Scientist: This site mixes greasy side chains with charged ones across strands and helices, so a binder has to cover it without leaving polar groups buried and unpaired. The target is a bacterial Phage-Barnase-EndoU-ColicinE5/D-RelE like nuclease 2 domain-containing protein, possibly just one domain of it, and the binder is a nanobody.

Target sequence: MITLFPCPYLQREVILTLEREQHITERHPDLLPQYKQYLAETLLKPLLMRRSRRANNALLFSRWFDEIRRGHYVVISVITDTVPNIHPWIITAHLSRRMSKGDIIWQRL

Starting nanobody: AVQLQASGGGFVQPGGSLRLSCAASGFTFSKKIMGWFRQAPGKEREFVSAIGRNSGSTFYADSVKGRFTISRDNSKNTVYLQMNSLRAEDTATYYCAAEKNHDYFDSNDEDLMYWGQGTQVTVSS

Co-folded model of the target and the binder:
Amino acid sequence: MITLFPCPYLQREVILTLEREQHITERHPDLLPQYKQYLAETLLKPLLMRRSRRANNALLFSRWFDEIRRGHYVVISVITDTVPNIHPWIITAHLSRRMSKGDIIWQRL
Amino acid sequence: AVQLQASGGGFVQPGGSLRLSCAASGFTFSKKIMGWFRQAPGKEREFVSAIGRNSGSTFYADSVKGRFTISRDNSKNTVYLQMNSLRAEDTATYYCAAEKNHDYFDSNDEDLMYWGQGTQVTVSS
Repeated sequence: MITLFPCPYLQREVILTLEREQHITERHPDLLPQYKQYLAETLLKPLLMRRSRRANNALLFSRWFDEIRRGHYVVISVITDTVPNIHPWIITAHLSRRMSKGDIIWQRL
Repeated sequence: AVQLQASGGGFVQPGGSLRLSCAASGFTFSKKIMGWFRQAPGKEREFVSAIGRNSGSTFYADSVKGRFTISRDNSKNTVYLQMNSLRAEDTATYYCAAEKNHDYFDSNDEDLMYWGQGTQVTVSS
């Protein structure tokens, strides 16, 4: 089964598979399952986007939320393979109190 | 009130084709992810296909990939399912669905979707 998140920056939907959702829930129980809607909000209206320094085909979407545990970024790692017919997909996501490193592509003010 | 009306079902022989339509009203159609689901008697409802907002990325269950095509016409508030190379195991009631009050589609959570009335597809010789 599948979750689809609109992502205007990529002009396509981003896939979260059940397997990836379970992985994130196990590794980051402070984020999932309770904050799944914030993944959607982050992909819909990110504050900051960066290219991962660890993987050239990964983009980091970040957005701050005051209401998450006295304020955290939701950080979503999206694989955007350049091969045609491959949809973007979430490899992982986590909460962070501070901005992650990486090359800034775009920033909202 | 949200309304989703599926139509176009019928009897067809194996190898045949049908085209389902789902007319939508009561929400901004172009801003919603749309999907098709099906349910055979005695089975749980299963995901068939989904189409994204706007320009429409398409998604298919493995069992229908290559045989079914989802499309949408935002000017008519309608989503379609073209079903080719039909098989007996495609026999089911087919439902269209729209994401509800959220900016994402979750095929595992019926409470997050609006549902239409079903249309029966029967594939038999």

Colleague: The structures come from models, and every effect on binding is predicted from them, with nothing measured. Numbering runs sequentially along each chain and follows no antibody scheme. Each step is compared with the template, the best design so far.

Scientist: What does S107Y do in the nanobody's CDR3 loop?

Colleague: The starting design has no reliable placement on the target, so Ser107 has no known partners. With tyrosine, computed binding goes down. This variant's placement is also uncertain, so contacts cannot explain the loss.

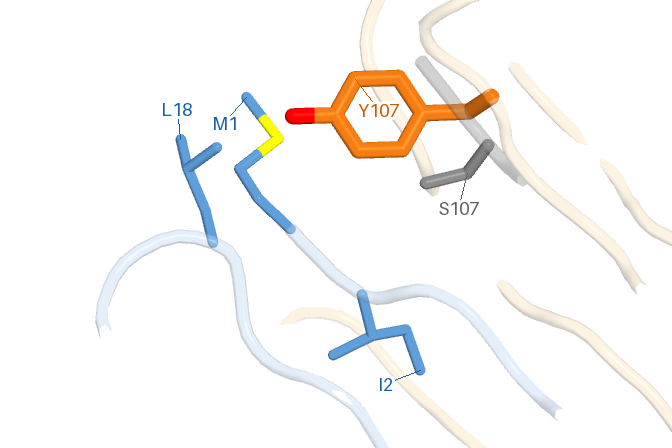
S107Y near target Met1, Ile2 and Leu18, with the old side chain in gray, the new one in orange and target residues in blue. In every panel, a dashed line is a polar contact in that particular model; the text counts only contacts that most of the models share.

Scientist: And F105I, in the same loop?

Colleague: The partners of Phe105 are likewise unknown. Computed binding goes down when a branched side chain replaces its ring. No trustworthy pose emerges to say why.

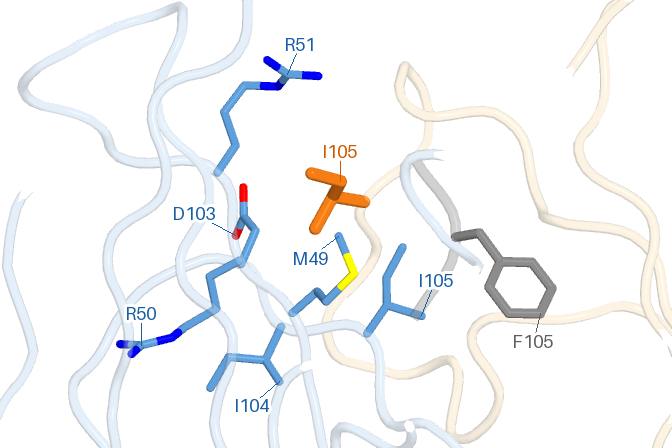
F105I with the old binder laid onto the new pose, near target Met49, Arg50 and Arg51.

Scientist: What about N108F?

Colleague: This swaps a CDR3 amide, with no assignable contacts, for an aromatic ring. Again computed binding goes down, and the pose stays unresolved. The starting design remains the template.

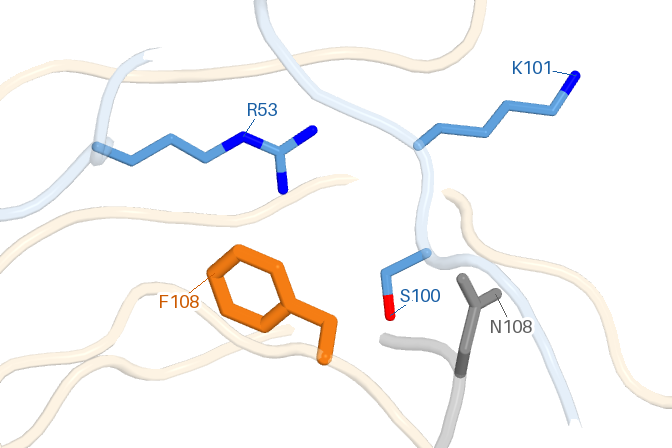
N108F with the old binder laid onto the new pose, near target Arg53, Ser100 and Lys101.

Scientist: How do T58A in CDR2 and D103N in CDR3 fare together?

Colleague: Neither Thr58 nor Asp103 has a defined partner beforehand. Computed binding goes up, and the pair enters the template. Ala58 now grazes target His87, while Asn103 lightly touches target Pro6, Ala40 and Leu44. A neutral amide may suit that nonpolar patch better than a carboxylate, but this step cannot credit either mutation alone.

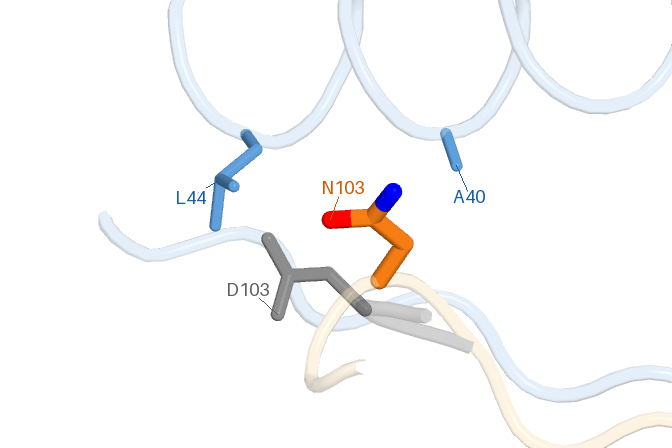
D103N beside target Ala40 and Leu44.

Scientist: What happens with D106P and S107T?

Colleague: In the template, Asp106 forms a salt bridge with target Lys36. Ser107 rests against target Ile2 and hydrogen-bonds to its backbone, including a bond between the two main chains. Computed binding goes down sharply, and the pose becomes uncertain. Proline removes the charge and restricts the backbone, while threonine adds a branch at a close contact, so either could be responsible.

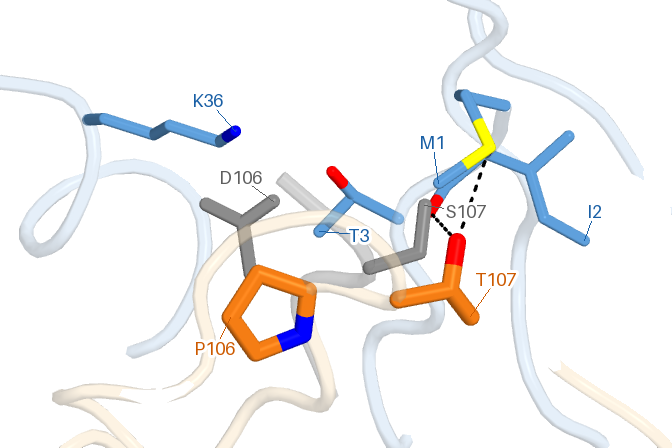
D106P and S107T with target Met1, Ile2, Thr3 and Lys36.

Scientist: And G52N, in CDR2?

Colleague: Gly52 just brushes target Glu13. With asparagine, computed binding goes down a long way, leaving no dependable pose. There may be no room for a side chain, or the loop may need a backbone shape that glycine adopts most easily.

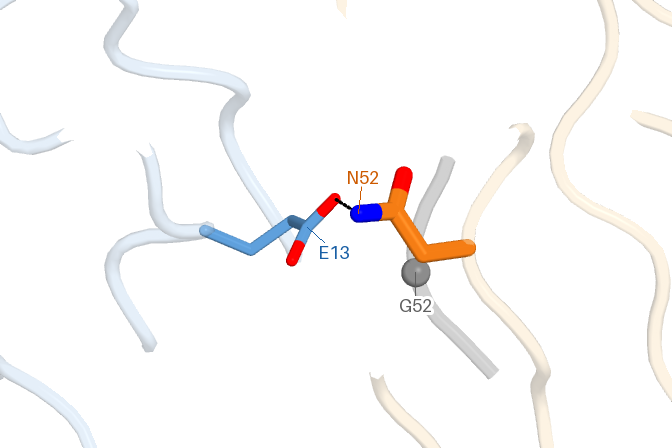
G52N next to target Glu13.

Scientist: What does nearby A50S do?

Colleague: Ala50 makes only glancing contact with target Leu4. Adding a hydroxyl sends computed binding far down, and the nanobody can no longer be placed with confidence. A polar group may be costly beside leucine, though so light a contact hardly explains the size of the loss.

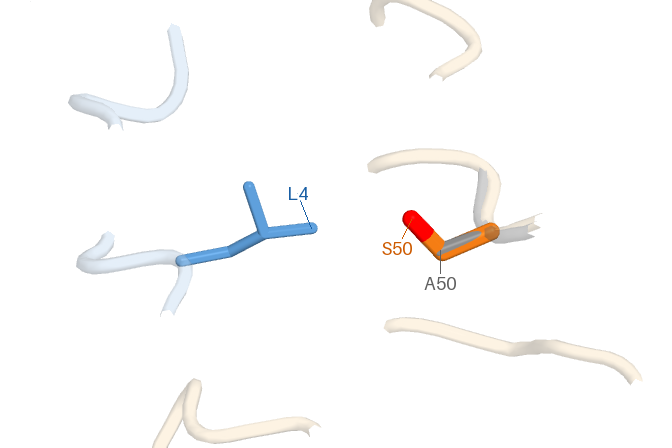
A50S with the variant laid onto the earlier design's pose, beside target Leu4.

Scientist: How about E110L, back in CDR3?

Colleague: Glu110 has no consistent contact with the target. Computed binding goes up by a large margin, and Leu110 joins the template. The leucine has no consistent contact either, so the interface offers no direct explanation. Removing a charge between the nanobody's Asp109 and Asp111 might ease repulsion within the loop and favor its bound shape.

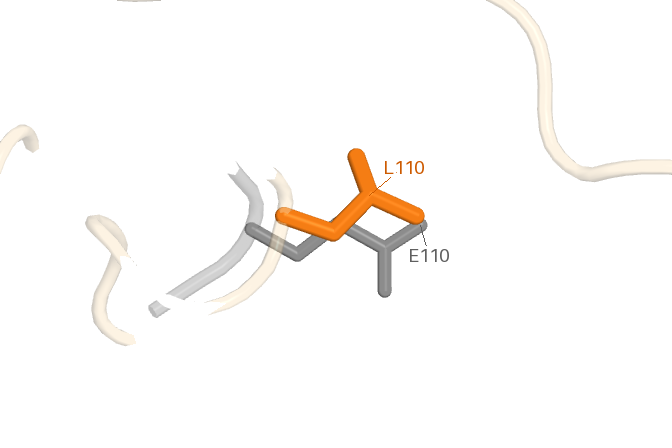
E110L, with no target residue close enough to be drawn.

Scientist: What does F105Q do on this template?

Colleague: Phe105 lies against target Leu4, and their backbones share a hydrogen bond. Computed binding goes down steeply, with no reliable pose for the variant. Glutamine could make the same backbone bond, which suggests that the ring matters. The earlier loss with isoleucine fits that reading, although it comes from a poorly defined complex.

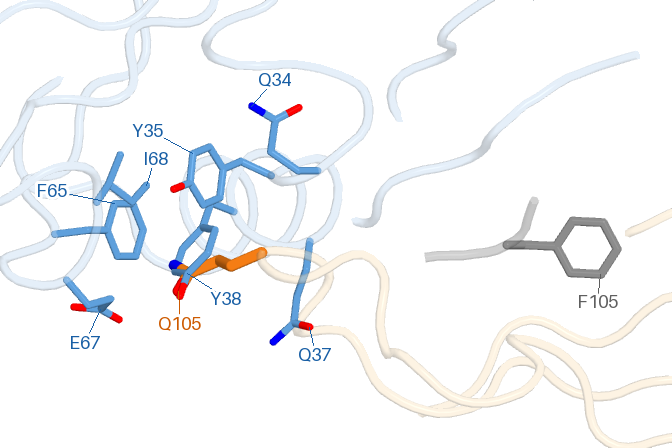
F105Q with the variant laid onto the earlier design's pose, showing target Gln34, Tyr35, Gln37 and Tyr38.

Scientist: And G52R with R53K?

Colleague: Gly52 skims target Glu13, while Arg53 leans on target Pro6 and uses its backbone to hydrogen-bond to that same glutamate. The pair takes computed binding far down, and the new contacts cannot be assigned. Arginine might seem a natural partner for the glutamate, but crowding at position 52 would fit both this result and G52N. The lysine may contribute too.

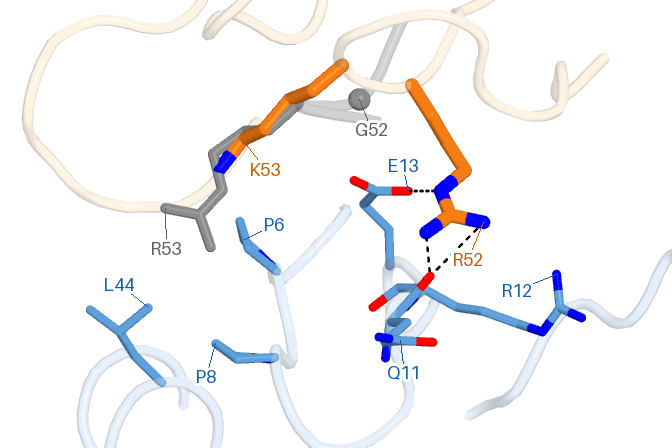
G52R and R53K near target Pro6, Pro8, Arg12 and Glu13.

Scientist: What about D106Q alone?

Colleague: Asp106 holds the salt bridge to target Lys36. With glutamine, computed binding goes down. Gln106 still reaches the lysine through a hydrogen bond, so the likely cost is the lost attraction between opposite charges.

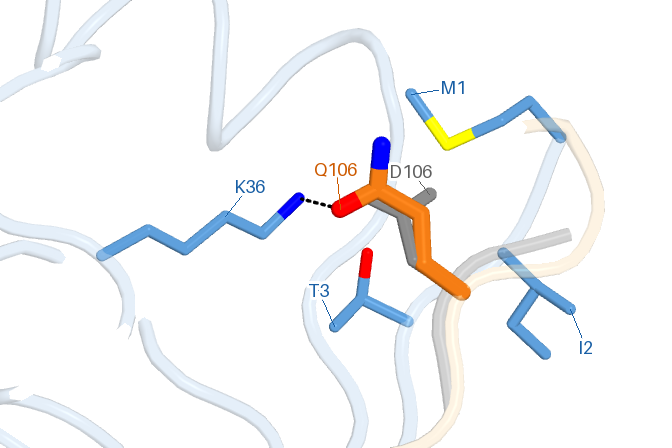
D106Q with target Met1, Ile2, Thr3 and Lys36.

Scientist: How do G52F and N103G behave together?

Colleague: Gly52 sits at the edge of target Glu13, and Asn103 rests on target Leu44. Computed binding goes down heavily, and no clear pose remains. Bulk at position 52 is again a suspect, but glycine at 103 also removes a contacting side chain and may loosen CDR3.

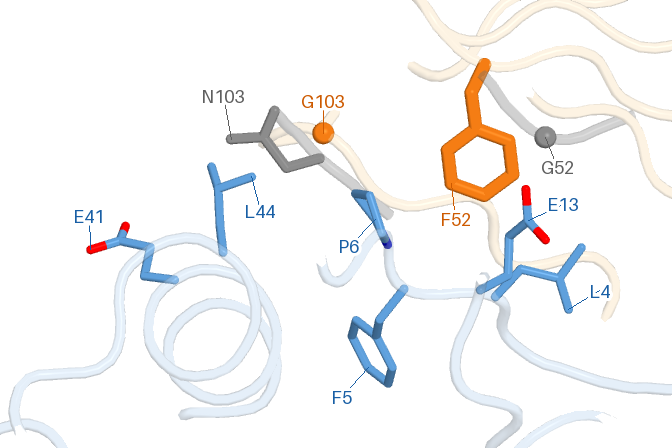
G52F and N103G with target Leu4, Pro6, Glu13 and Leu44.

Scientist: What happens with Y104F?

Colleague: Tyr104 nestles among target Thr3 and Phe5 on a strand and Lys36, Gln37 and Ala40 on a helix. Without its hydroxyl, computed binding goes down. Phe104 keeps those neighbors except for Lys36, suggesting that the ring does much of the packing and the hydroxyl extends its reach.

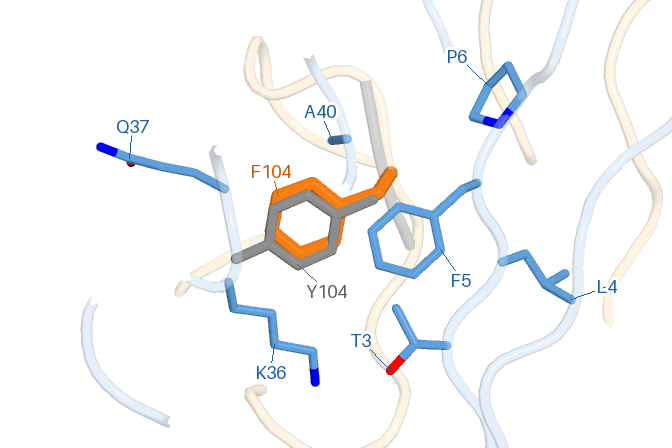
Y104F among target Thr3, Phe5, Lys36, Gln37 and Ala40.

Scientist: And F59L, in CDR2?

Colleague: Phe59 spans target Ile2, Leu4, Glu13, Ile15 and His87. Here computed binding goes down greatly. Leu59 loses the glutamate while keeping the others, and the nanobody's Phe105 also stops packing against target Leu4. The broad ring probably supports a cluster shared by CDR2 and CDR3 that leucine cannot fill.

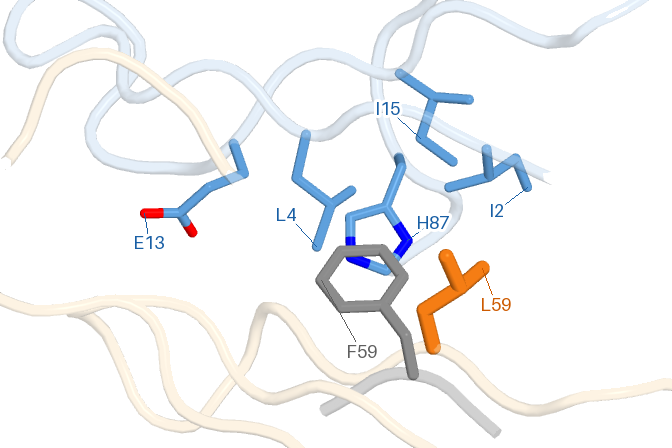
F59L with target Ile2, Leu4, Glu13, Ile15 and His87.

Scientist: What about N103G with Y104E?

Colleague: Asn103 touches target Leu44, and Tyr104 bridges the target's strand and helix. Computed binding goes a long way down, and the placement becomes unreliable. Glutamate puts a charge where a ring had packed, which is plausibly costly. However, N103G appears in another large loss and is never tested alone, so the blame cannot be divided.

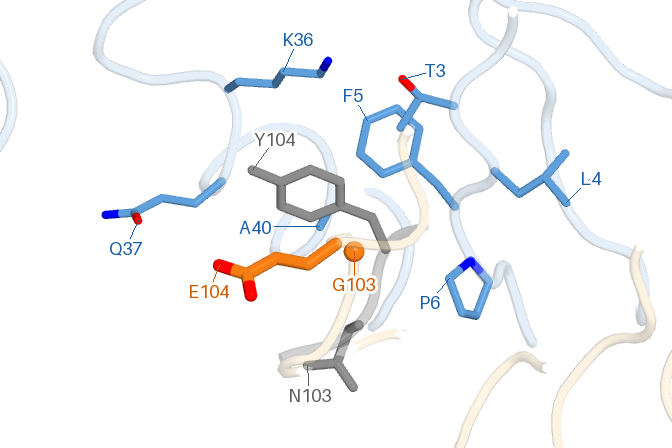
N103G and Y104E near target Thr3, Phe5, Pro6, Lys36 and Ala40.

Scientist: How do N103D and N108Q fare?

Colleague: Asn103 lies against target Leu44, and Asn108 against target Met1. With both mutations, computed binding goes down. Gln108 keeps the methionine contact, while Asp103 trades the leucine for a hydrogen bond to target Gln37. A preference for a neutral residue at 103 would agree with the earlier gain involving D103N, though both steps include another mutation.

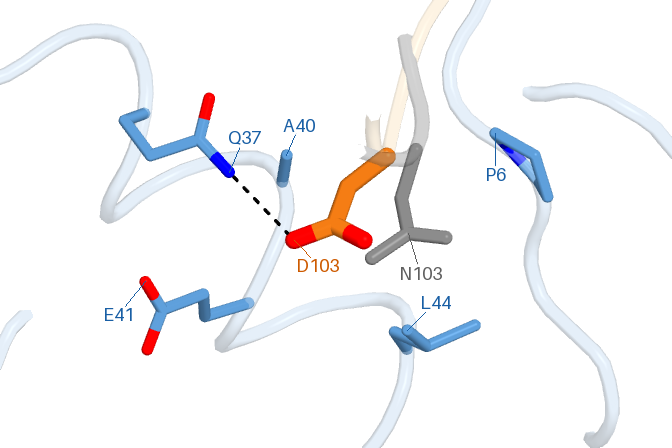
N103D with target Pro6, Gln37, Ala40, Glu41 and Leu44.

Scientist: And K100G, in CDR3?

Colleague: Lys100 makes no lasting contact with the target. Computed binding goes up, and the mutation is kept. Gly100 has no steady partner either, but the nanobody's His102 now settles against target Gln37. Glycine may let the loop adjust to bring the histidine closer.

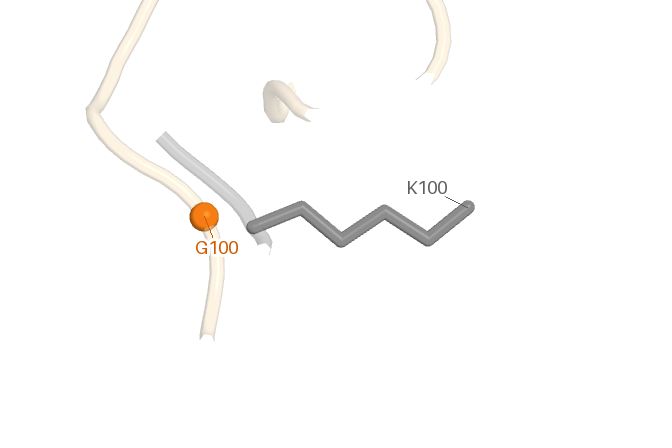
K100G, with no target residue near enough to be shown.

Scientist: Which design ranks highest overall?

Colleague: The one carrying T58A, K100G, D103N and E110L, whose computed binding is far above that of the start and whose predicted interface is confident.

Final sequence: AVQLQASGGGFVQPGGSLRLSCAASGFTFSKKIMGWFRQAPGKEREFVSAIGRNSGSAFYADSVKGRFTISRDNSKNTVYLQMNSLRAEDTATYYCAAEGNHNYFDSNDLDLMYWGQGTQVTVSS

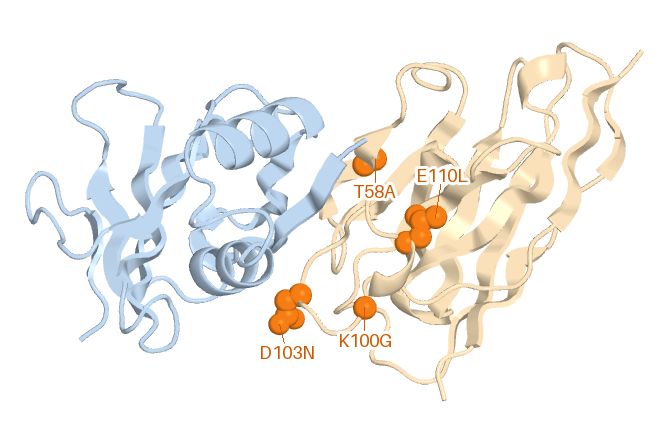
The whole final complex, with the target in pale blue, the binder in pale orange and side chains that differ from the start as orange spheres.

Scientist: So what does this target want from a binder?

Colleague: The predictions favor a CDR3 that runs along the target's N-terminal strand, with the backbones of Phe105 and Ser107 bonded to target Leu4 and Ile2. Around that pairing they favor aromatic rings: phenylalanine at 59 over the nonpolar strand residues, phenylalanine at 105 on target Leu4, and tyrosine at 104 between strand and helix. At 106, they prefer a negative charge facing target Lys36. The nanobody's Ile33, Phe47, Arg53, Ala58, His102 and Asn108 complete the modelled interface.

They also favor keeping Ala50 and Gly52 small and, less certainly, a neutral asparagine at 103. Glycine at 100 and leucine at 110 raise computed binding without steady target contacts, so loop positions outside the interface deserve attention. The changes they discourage are bulk at 52, a hydroxyl at 50, loss of the rings or the salt bridge, and probably anything that distorts the paired backbone. Even swaps as conservative as F59L and Y104F are predicted to cost binding here.